# Nanobody substitutions at the interface with UPF0225 protein MARSALSMR5_03943

Target, UPF0225 protein MARSALSMR5_03943: MAPEITPDDCPCGSRQPYSTCCEPCHQGKPASSPEALMRSRYSAFVLNLTDYLKATWHTSTRPQDLDLTEAPKWVSLQVLSSDEGEHEGTVHFRALYRAGGGWGYLEENSRFVRDDERWYYVSGDTREGTLKPGRNESCPCGSGRKYKACCL

Starting nanobody: QWQLVESGGGLVQAGGSLRLSCTASGRDSSTYTMGWYRQTAGNEREWVAYITLAGITQYADSVKGRFTISRDNAKNTVYLQMNSLKPEDTAVYYCAAGEGILRKLTDKDEVASWGQGTPVTVSS

A model of the two together, with the target as the first chain:
Amino acid sequence: MAPEITPDDCPCGSRQPYSTCCEPCHQGKPASSPEALMRSRYSAFVLNLTDYLKATWHTSTRPQDLDLTEAPKWVSLQVLSSDEGEHEGTVHFRALYRAGGGWGYLEENSRFVRDDERWYYVSGDTREGTLKPGRNESCPCGSGRKYKACCL
Amino acid sequence: QWQLVESGGGLVQAGGSLRLSCTASGRDSSTYTMGWYRQTAGNEREWVAYITLAGITQYADSVKGRFTISRDNAKNTVYLQMNSLKPEDTAVYYCAAGEGILRKLTDKDEVASWGQGTPVTVSS
Repeated sequence: MAPEITPDDCPCGSRQPYSTCCEPCHQGKPASSPEALMRSRYSAFVLNLTDYLKATWHTSTRPQDLDLTEAPKWVSLQVLSSDEGEHEGTVHFRALYRAGGGWGYLEENSRFVRDDERWYYVSGDTREGTLKPGRNESCPCGSGRKYKACCL
Repeated sequence: QWQLVESGGGLVQAGGSLRLSCTASGRDSSTYTMGWYRQTAGNEREWVAYITLAGITQYADSVKGRFTISRDNAKNTVYLQMNSLKPEDTAVYYCAAGEGILRKLTDKDEVASWGQGTPVTVSS
């Protein structure tokens, strides 16, 4: 069973309510940091907020279109590190997803720039792969249950 | 090993439309980037469009605004809707697949699997 986003929990995994974490950014508040922007963009992928994603993409790298109707189910985000300079920043993250009955990961060193007091995503160096969780291993969804008793 | 099967090619008048389909088997297409290339006689295959698993789409300049790529993961199928066709669009169209949620398919070296091709002829 794929995890669901509860009304209270922010999809980005901050353990804060959506209303006090990513929702202000989705309503127009500038993200306070590269990490805050990264978390808000992850939540936007989960919530299918394509206009927000395009608006926070730096124009030099913005894709021609986004179609999230068939995108994988994003399961978790782990921010591994971040660095904030005055006008540039980076975030290293790993995101897990479920697609095609299996599990995959996207790991990225993302680059951000600040322009007019707003952070924008530029691009990143990515690594990707698949996961084959053991039946008795902790479930990748982060529930704390064994895979066989959770998402298997 | 993917097996990619195209359909929907044929003969059409300039200004007309065609919809190409590519169905994948042997692997779940929901884990890979899918796209289209085309080839005219005597030339190398050229990239037309791709859609990543994450939903990012890109088009070659020559087809922007006329072609639309989409996918249906339940059917393991990618589509290329081709509108306002021109004689210059005459080619054999190949489905292409690459590994990775963000794989860009603009470089032939990134393509892991090819379809057999479906011919498209646009008459003037």

Numbering runs sequentially along each chain, with no antibody scheme. The binder's CDR2 lies along a target strand, making backbone hydrogen bonds to target Gln64, Asp65 and Asp67, while binder Ile56 rests against target Trp57 and Pro63. In CDR3, Ile101 meets a hydrophobic patch of target Pro72, Trp74, Tyr97 and Leu106, and the backbones of binder Ile101 and Leu102 bond to target Glu128. Framework Asn73 holds Glu70 in a target loop.

All structures and outcomes here are computed rather than measured, and binding is predicted from a model's assessment of the interface. Each mutant is built on and compared with the working design, the best so far.

## Gln58 to Arg

Gln58 to Arg, in CDR2, is predicted to diminish binding sharply. The glutamine only grazes target Pro63 and Gln64, and the mutant cannot be placed reliably on the target. A long, charged side chain may fit poorly beside the paired backbones, though there are no contacts to confirm this.

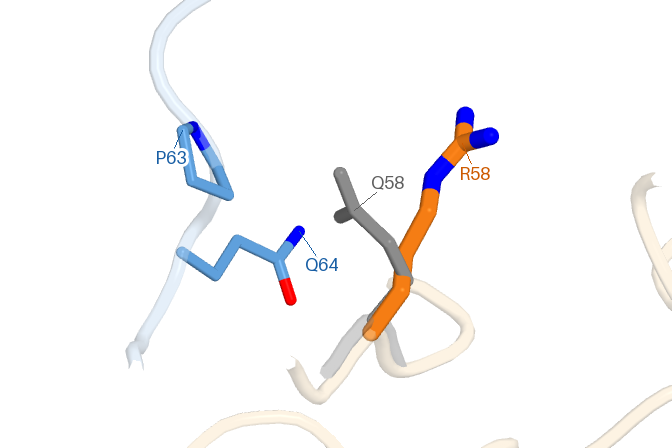
Gln58 to Arg overlaid on the earlier pose, with the old side chain gray, the new one orange, and target Pro63 and Gln64 blue. Each close-up shows one of several predicted models, with close polar atoms joined by dashes; the description keeps to bonds found in a majority of the models.

## Gly55 to Leu, Ile56 to Gly

With Gly55 to Leu and Ile56 to Gly, the modelled interface deteriorates severely, and no dependable binding arrangement emerges. Leucine may crowd the backbone bond from binder Gly55 to target Asp67, while glycine removes the side chain covering target Trp57 and Pro63. Either could be responsible.

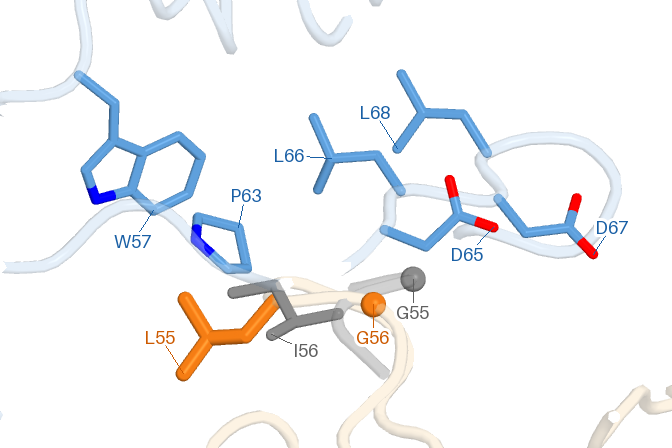
Gly55 to Leu and Ile56 to Gly overlaid on the earlier pose, near target Trp57, Pro63 and Asp67.

## Thr57 to Ile

Thr57 to Ile is predicted to boost binding greatly, and this mutant becomes the working design. Isoleucine keeps threonine's backbone bond with target Asp65, packs against that residue and adds a backbone bond with target Gln64. Binder Gln58 also gains a bond to the target Gln64 backbone. Isoleucine retains the strand-favoring beta branch and offers more nonpolar surface, which plausibly steadies the pairing.

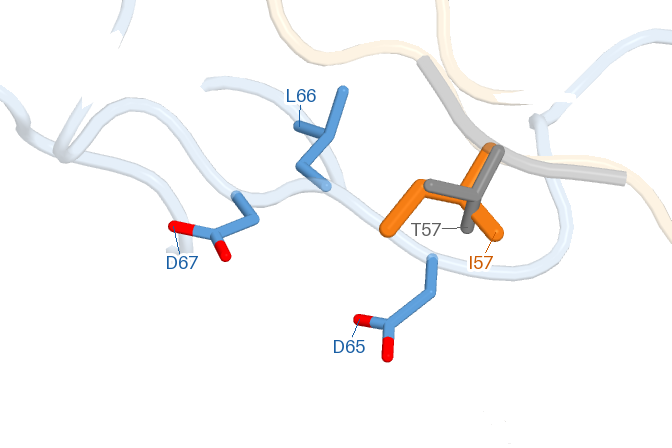
Thr57 to Ile beside target Asp65, Leu66 and Asp67.

## Ala54 to Val, Gln58 to Asn

Predicted binding is improved by Ala54 to Val with Gln58 to Asn, and both are carried forward. Where alanine only brushes the target, valine settles against target Pro72 and Trp74. The shorter asparagine keeps the contact with target Pro63 and the bond to the target Gln64 backbone. Binder Ile101 gives up packing against target Pro72 and Glu128. Better filling of the hydrophobic patch may explain the gain, but neither substitution is tested alone.

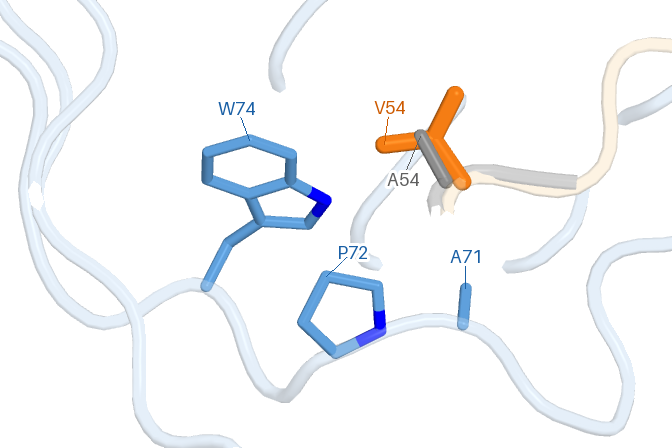
Ala54 to Val beside target Ala71, Pro72 and Trp74.

## Ile57 to Leu

Ile57 to Leu reduces predicted binding. Leucine keeps both backbone bonds and reaches beyond target Asp65 to Leu66 and Asp67, but binder Val54, Asn58 and Asn73 lose their packing against target Pro72, Pro63 and Glu70, respectively. Moving the branch one carbon outward seems to unsettle the surrounding interface.

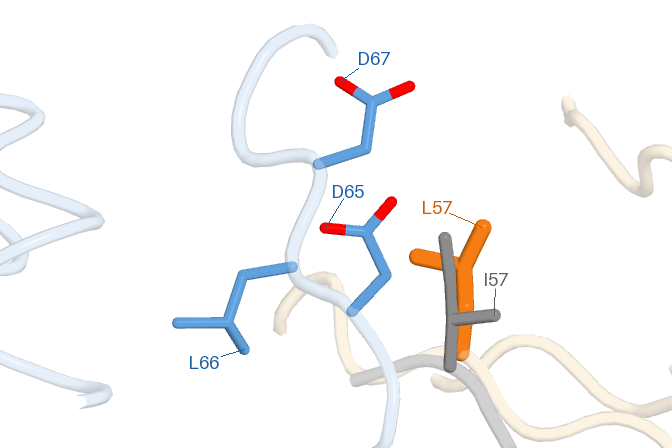
Ile57 to Leu beside target Asp65, Leu66 and Asp67.

## Leu53 to Tyr, Ile56 to Met, Tyr59 to Ser

Together, Leu53 to Tyr, Ile56 to Met and Tyr59 to Ser leave predicted binding about the same. The new tyrosine adds contact with target Tyr97, methionine covers the same residues as isoleucine, and serine trades packing against target Gln64 for another hydrogen bond. Losses may offset any gain: binder Val54 leaves target Trp74, and binder Leu102 loses its bond to target Glu128.

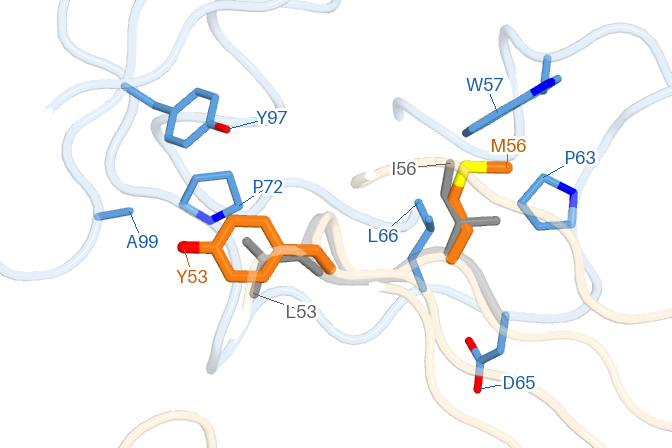
Ile56 to Met and Leu53 to Tyr, with target Trp57, Pro63, Pro72 and Tyr97.

## Asn58 to Asp

The modelled interface holds steady with Asn58 to Asp, so the working design keeps asparagine. Aspartate loses the packing against target Pro63 but still bonds to the target Gln64 backbone. A short polar side chain appears sufficient here, whether neutral or acidic.

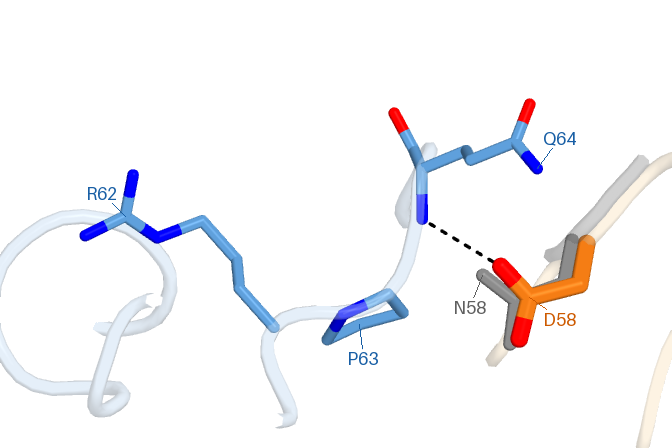
Asn58 to Asp beside target Arg62, Pro63 and Gln64.

## Ile57 to Thr, Asn58 to Arg, Leu105 to Val

Predicted binding falls steeply with Ile57 to Thr, Asn58 to Arg and Leu105 to Val, and the binder's placement becomes uncertain. Threonine undoes an earlier gain, and arginine, already unfavorable alone, replaces a hydrogen-bond partner of target Gln64. Binder Leu105 has no consistent target contact, so the CDR2 substitutions are the likelier causes.

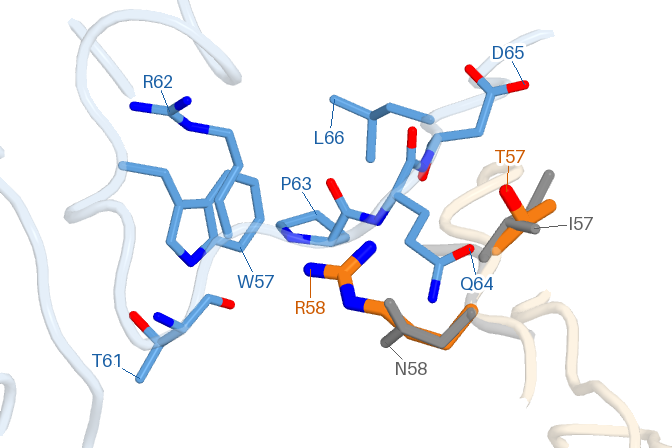
Ile57 to Thr and Asn58 to Arg overlaid on the earlier pose, near target Pro63, Gln64 and Asp65.

## Val54 to Ile

Val54 to Ile makes little difference to predicted binding and is not kept. Isoleucine preserves the contacts with target Pro72 and Trp74 and reaches Phe45 in a target helix. The site apparently has room for another carbon without rewarding it.

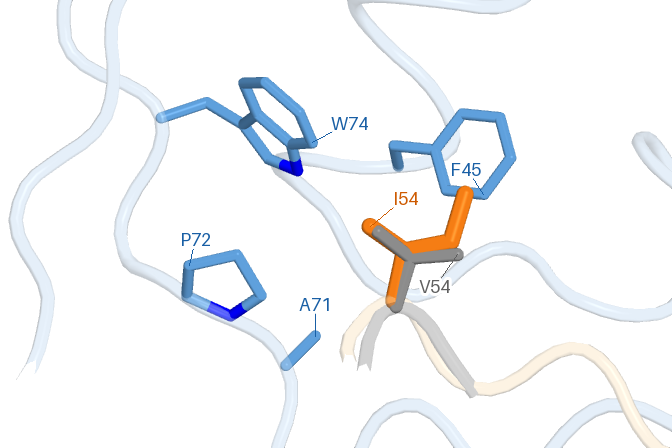
Val54 to Ile among target Phe45, Pro72 and Trp74.

## Thr31 to Tyr

With Thr31 to Tyr, in CDR1, predicted binding is essentially unchanged. Like threonine, tyrosine lies against target Tyr97, and it adds packing and a hydrogen bond at target Ala99. These extra contacts bring no evident benefit, and threonine stays.

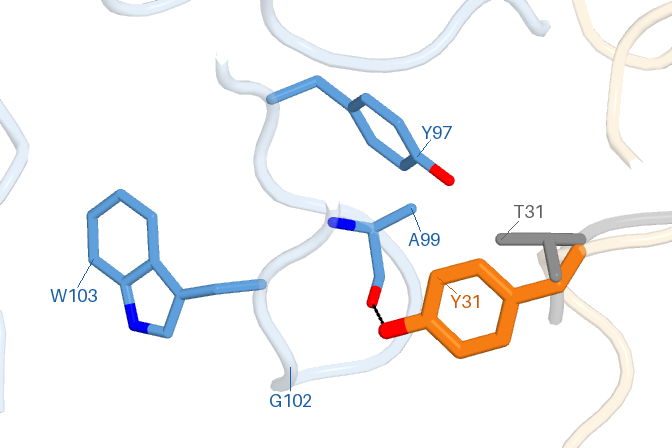
Thr31 to Tyr near target Tyr97, Ala99 and Trp103.

## Gly100 to Ala, Leu102 to Pro

The modelled interface deteriorates with Gly100 to Ala and Leu102 to Pro. Alanine, like glycine, hardly meets target Glu128. Proline, which has no backbone NH to donate, loses leucine's bond to that glutamate and its packing against target Leu106. Binder Ile101 also loses its bond to target Glu128 and its contact with target Tyr97, suggesting that proline distorts this stretch of CDR3.

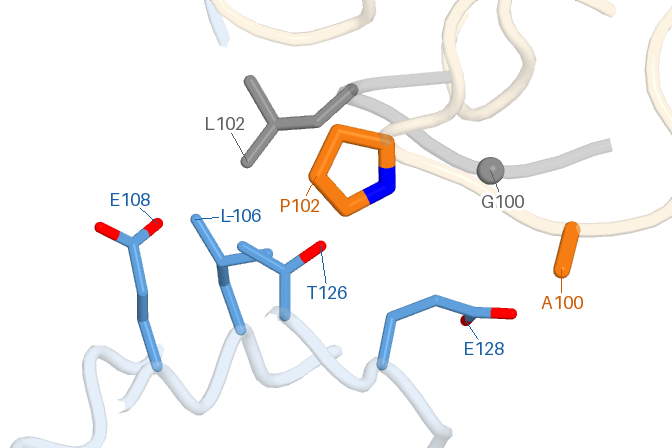
Leu102 to Pro and Gly100 to Ala near target Leu106, Thr126 and Glu128.

## Leu53 to Arg, Val54 to Trp, Tyr59 to Phe

Combining Leu53 to Arg, Val54 to Trp and Tyr59 to Phe is predicted to diminish binding greatly. Arginine forms a salt bridge with target Glu128, and tryptophan extends across the hydrophobic patch to target Leu106. These bulky residues may compete with CDR3, which loses packing against target Tyr97 and Leu106 and the bond from binder Ile101 to target Glu128. Binder position 59 also loses its backbone bond to target Gln64.

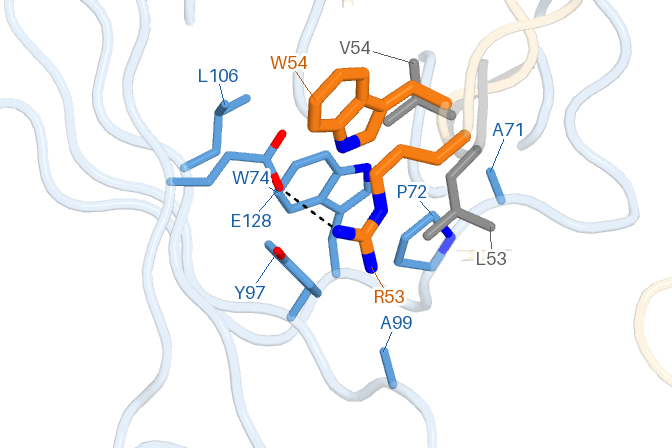
Val54 to Trp and Leu53 to Arg among target Trp74, Tyr97, Leu106 and Glu128.

## Tyr59 to Phe, Gly100 to Lys

Tyr59 to Phe with Gly100 to Lys leaves predicted binding level. Phenylalanine keeps the backbone bond to target Gln64 this time, so the tyrosine hydroxyl looks dispensable. Lysine lies against target Glu128 without forming a salt bridge, while binder Leu102 loses its bond there. Neither substitution is adopted.

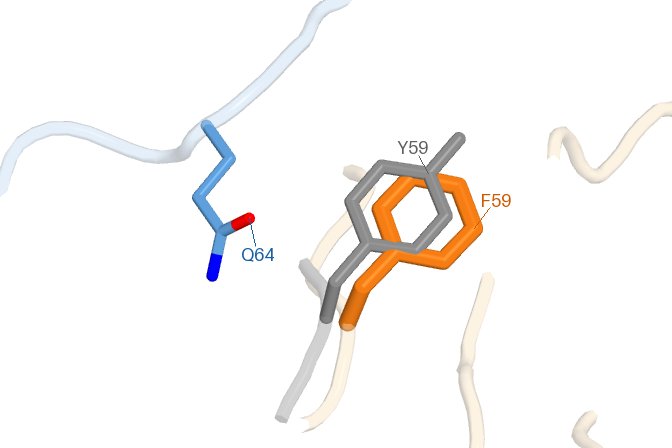
Tyr59 to Phe beside target Gln64.

## Ile57 to Leu, Asn58 to Pro, Leu102 to Thr

Predicted binding is reduced by Ile57 to Leu, Asn58 to Pro and Leu102 to Thr. Binder positions 57 to 59 lose their hydrogen bonds to target Gln64 and Asp65. Leucine alone preserves those bonds, so proline probably disrupts the pairing. Threonine keeps the contacts of binder Leu102 and adds a bond to target Glu128, without rescuing the combination.

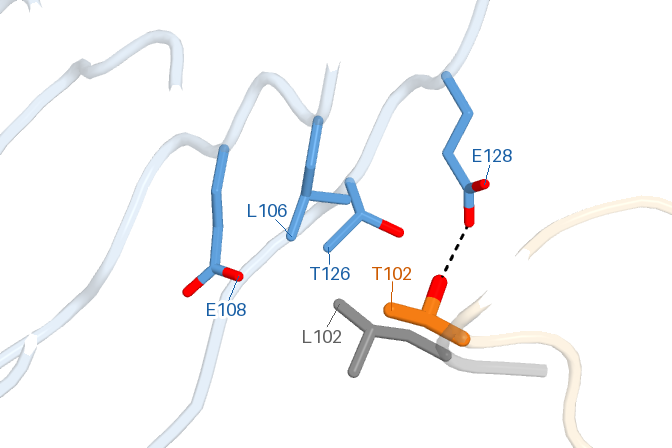
Leu102 to Thr near target Leu106, Thr126 and Glu128.

## Ser30 to Gly, Gly100 to Ala, Leu102 to Ile

Ser30 to Gly, Gly100 to Ala and Leu102 to Ile produce no clear change in predicted binding. Glycine gives up serine's hold on target Ala99, and alanine still only skims target Glu128. Isoleucine touches target Thr126 as well as Leu106 but loses the backbone bond to target Glu128. Gains and losses may cancel, and the working design stands.

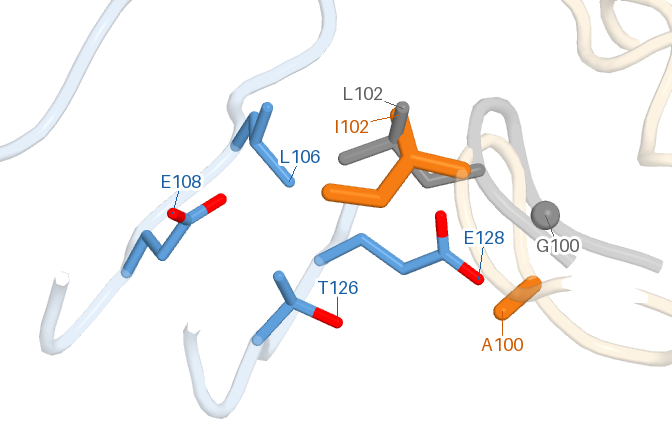
Leu102 to Ile and Gly100 to Ala near target Leu106, Thr126 and Glu128.

## Leu53 to His, Ile57 to Val

With Leu53 to His and Ile57 to Val, the modelled interface deteriorates. Histidine keeps target Pro72 and adds Tyr97, while valine retains isoleucine's contacts. Binder Leu102 loses its bond to target Glu128, but other mutants tolerate that, so the contacts do not settle the cause. Valine's smaller surface or histidine's polarity could contribute.

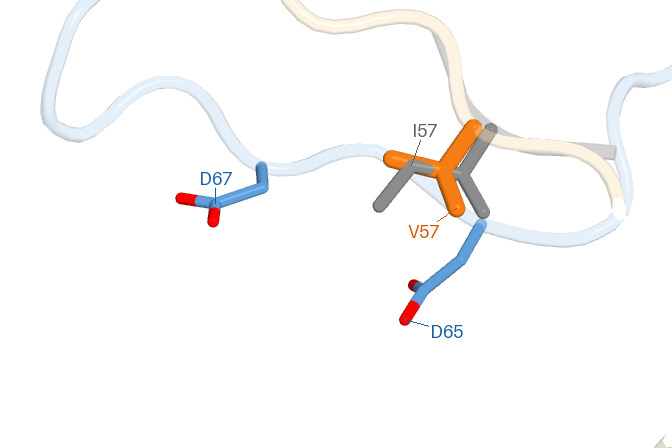
Ile57 to Val beside target Asp65 and Asp67.

## Leu53 to Pro, Leu102 to Val, Ala112 to Asp

Leu53 to Pro, Leu102 to Val and Ala112 to Asp together are predicted to boost binding, and all enter the working design. Valine packs against target Leu106 and now Thr126 while keeping the backbone bond to target Glu128. Proline touches target Pro72 more lightly than leucine does, and binder position 112 still has no regular target contact. Framework Asn73 gains a bond to target Glu70. Valine's compact fit or a stiffer CDR2 could be responsible, but neither is isolated.

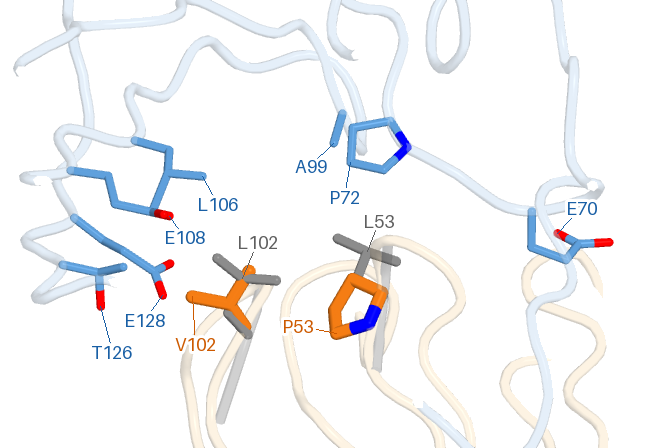
Leu102 to Val and Leu53 to Pro, with target Glu70, Pro72, Leu106, Thr126 and Glu128.

## The final design and what the target favors

The best design overall carries Pro53, Val54, Ile57, Asn58, Val102 and Asp112, and its predicted binding is greatly improved over the start, with a confidently modelled interface.

Final nanobody: QWQLVESGGGLVQAGGSLRLSCTASGRDSSTYTMGWYRQTAGNEREWVAYITPVGIINYADSVKGRFTISRDNAKNTVYLQMNSLKPEDTAVYYCAAGEGIVRKLTDKDEVDSWGQGTPVTVSS

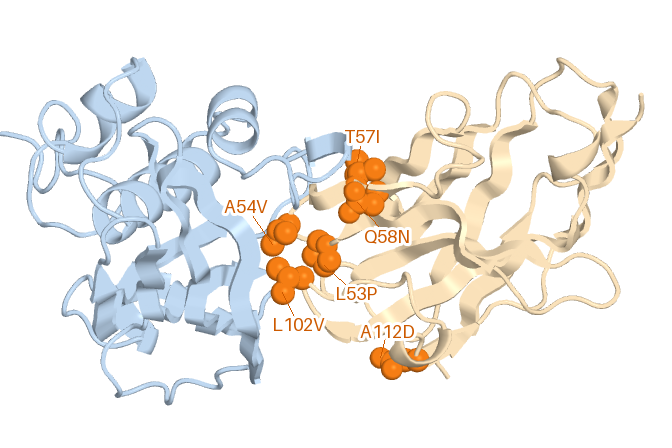
The final complex, with the target pale blue, the binder pale orange and side chains that differ from the start as orange spheres.

The predictions favor a CDR2 whose backbone pairs with the target strand from Gln64 to Asp67. The clearest preference is for hydrophobic, beta-branched isoleucine at binder position 57, ahead of threonine or leucine. Around it, they support valine or isoleucine at 54, retaining Gly55, a hydrophobic side chain at 56, and asparagine or aspartate at 58. Position 59 tolerates varied side chains when its backbone bond survives.

In CDR3, they favor Ile101 against target Trp74 and Tyr97, with its backbone bonded to target Glu128, and an aliphatic residue such as valine at 102 against target Leu106. Framework Asn73 completes the interface at target Glu70.

The predictions argue against arginine at binder position 58 and, from combined substitutions only, against proline at 58 or 102, leucine at 55 with glycine at 56, and arginine at 53 with tryptophan at 54. Extra contacts alone often leave predicted binding unchanged, so the safer choices are side chains that fit without disturbing the backbone hydrogen bonds or their neighbors' packing.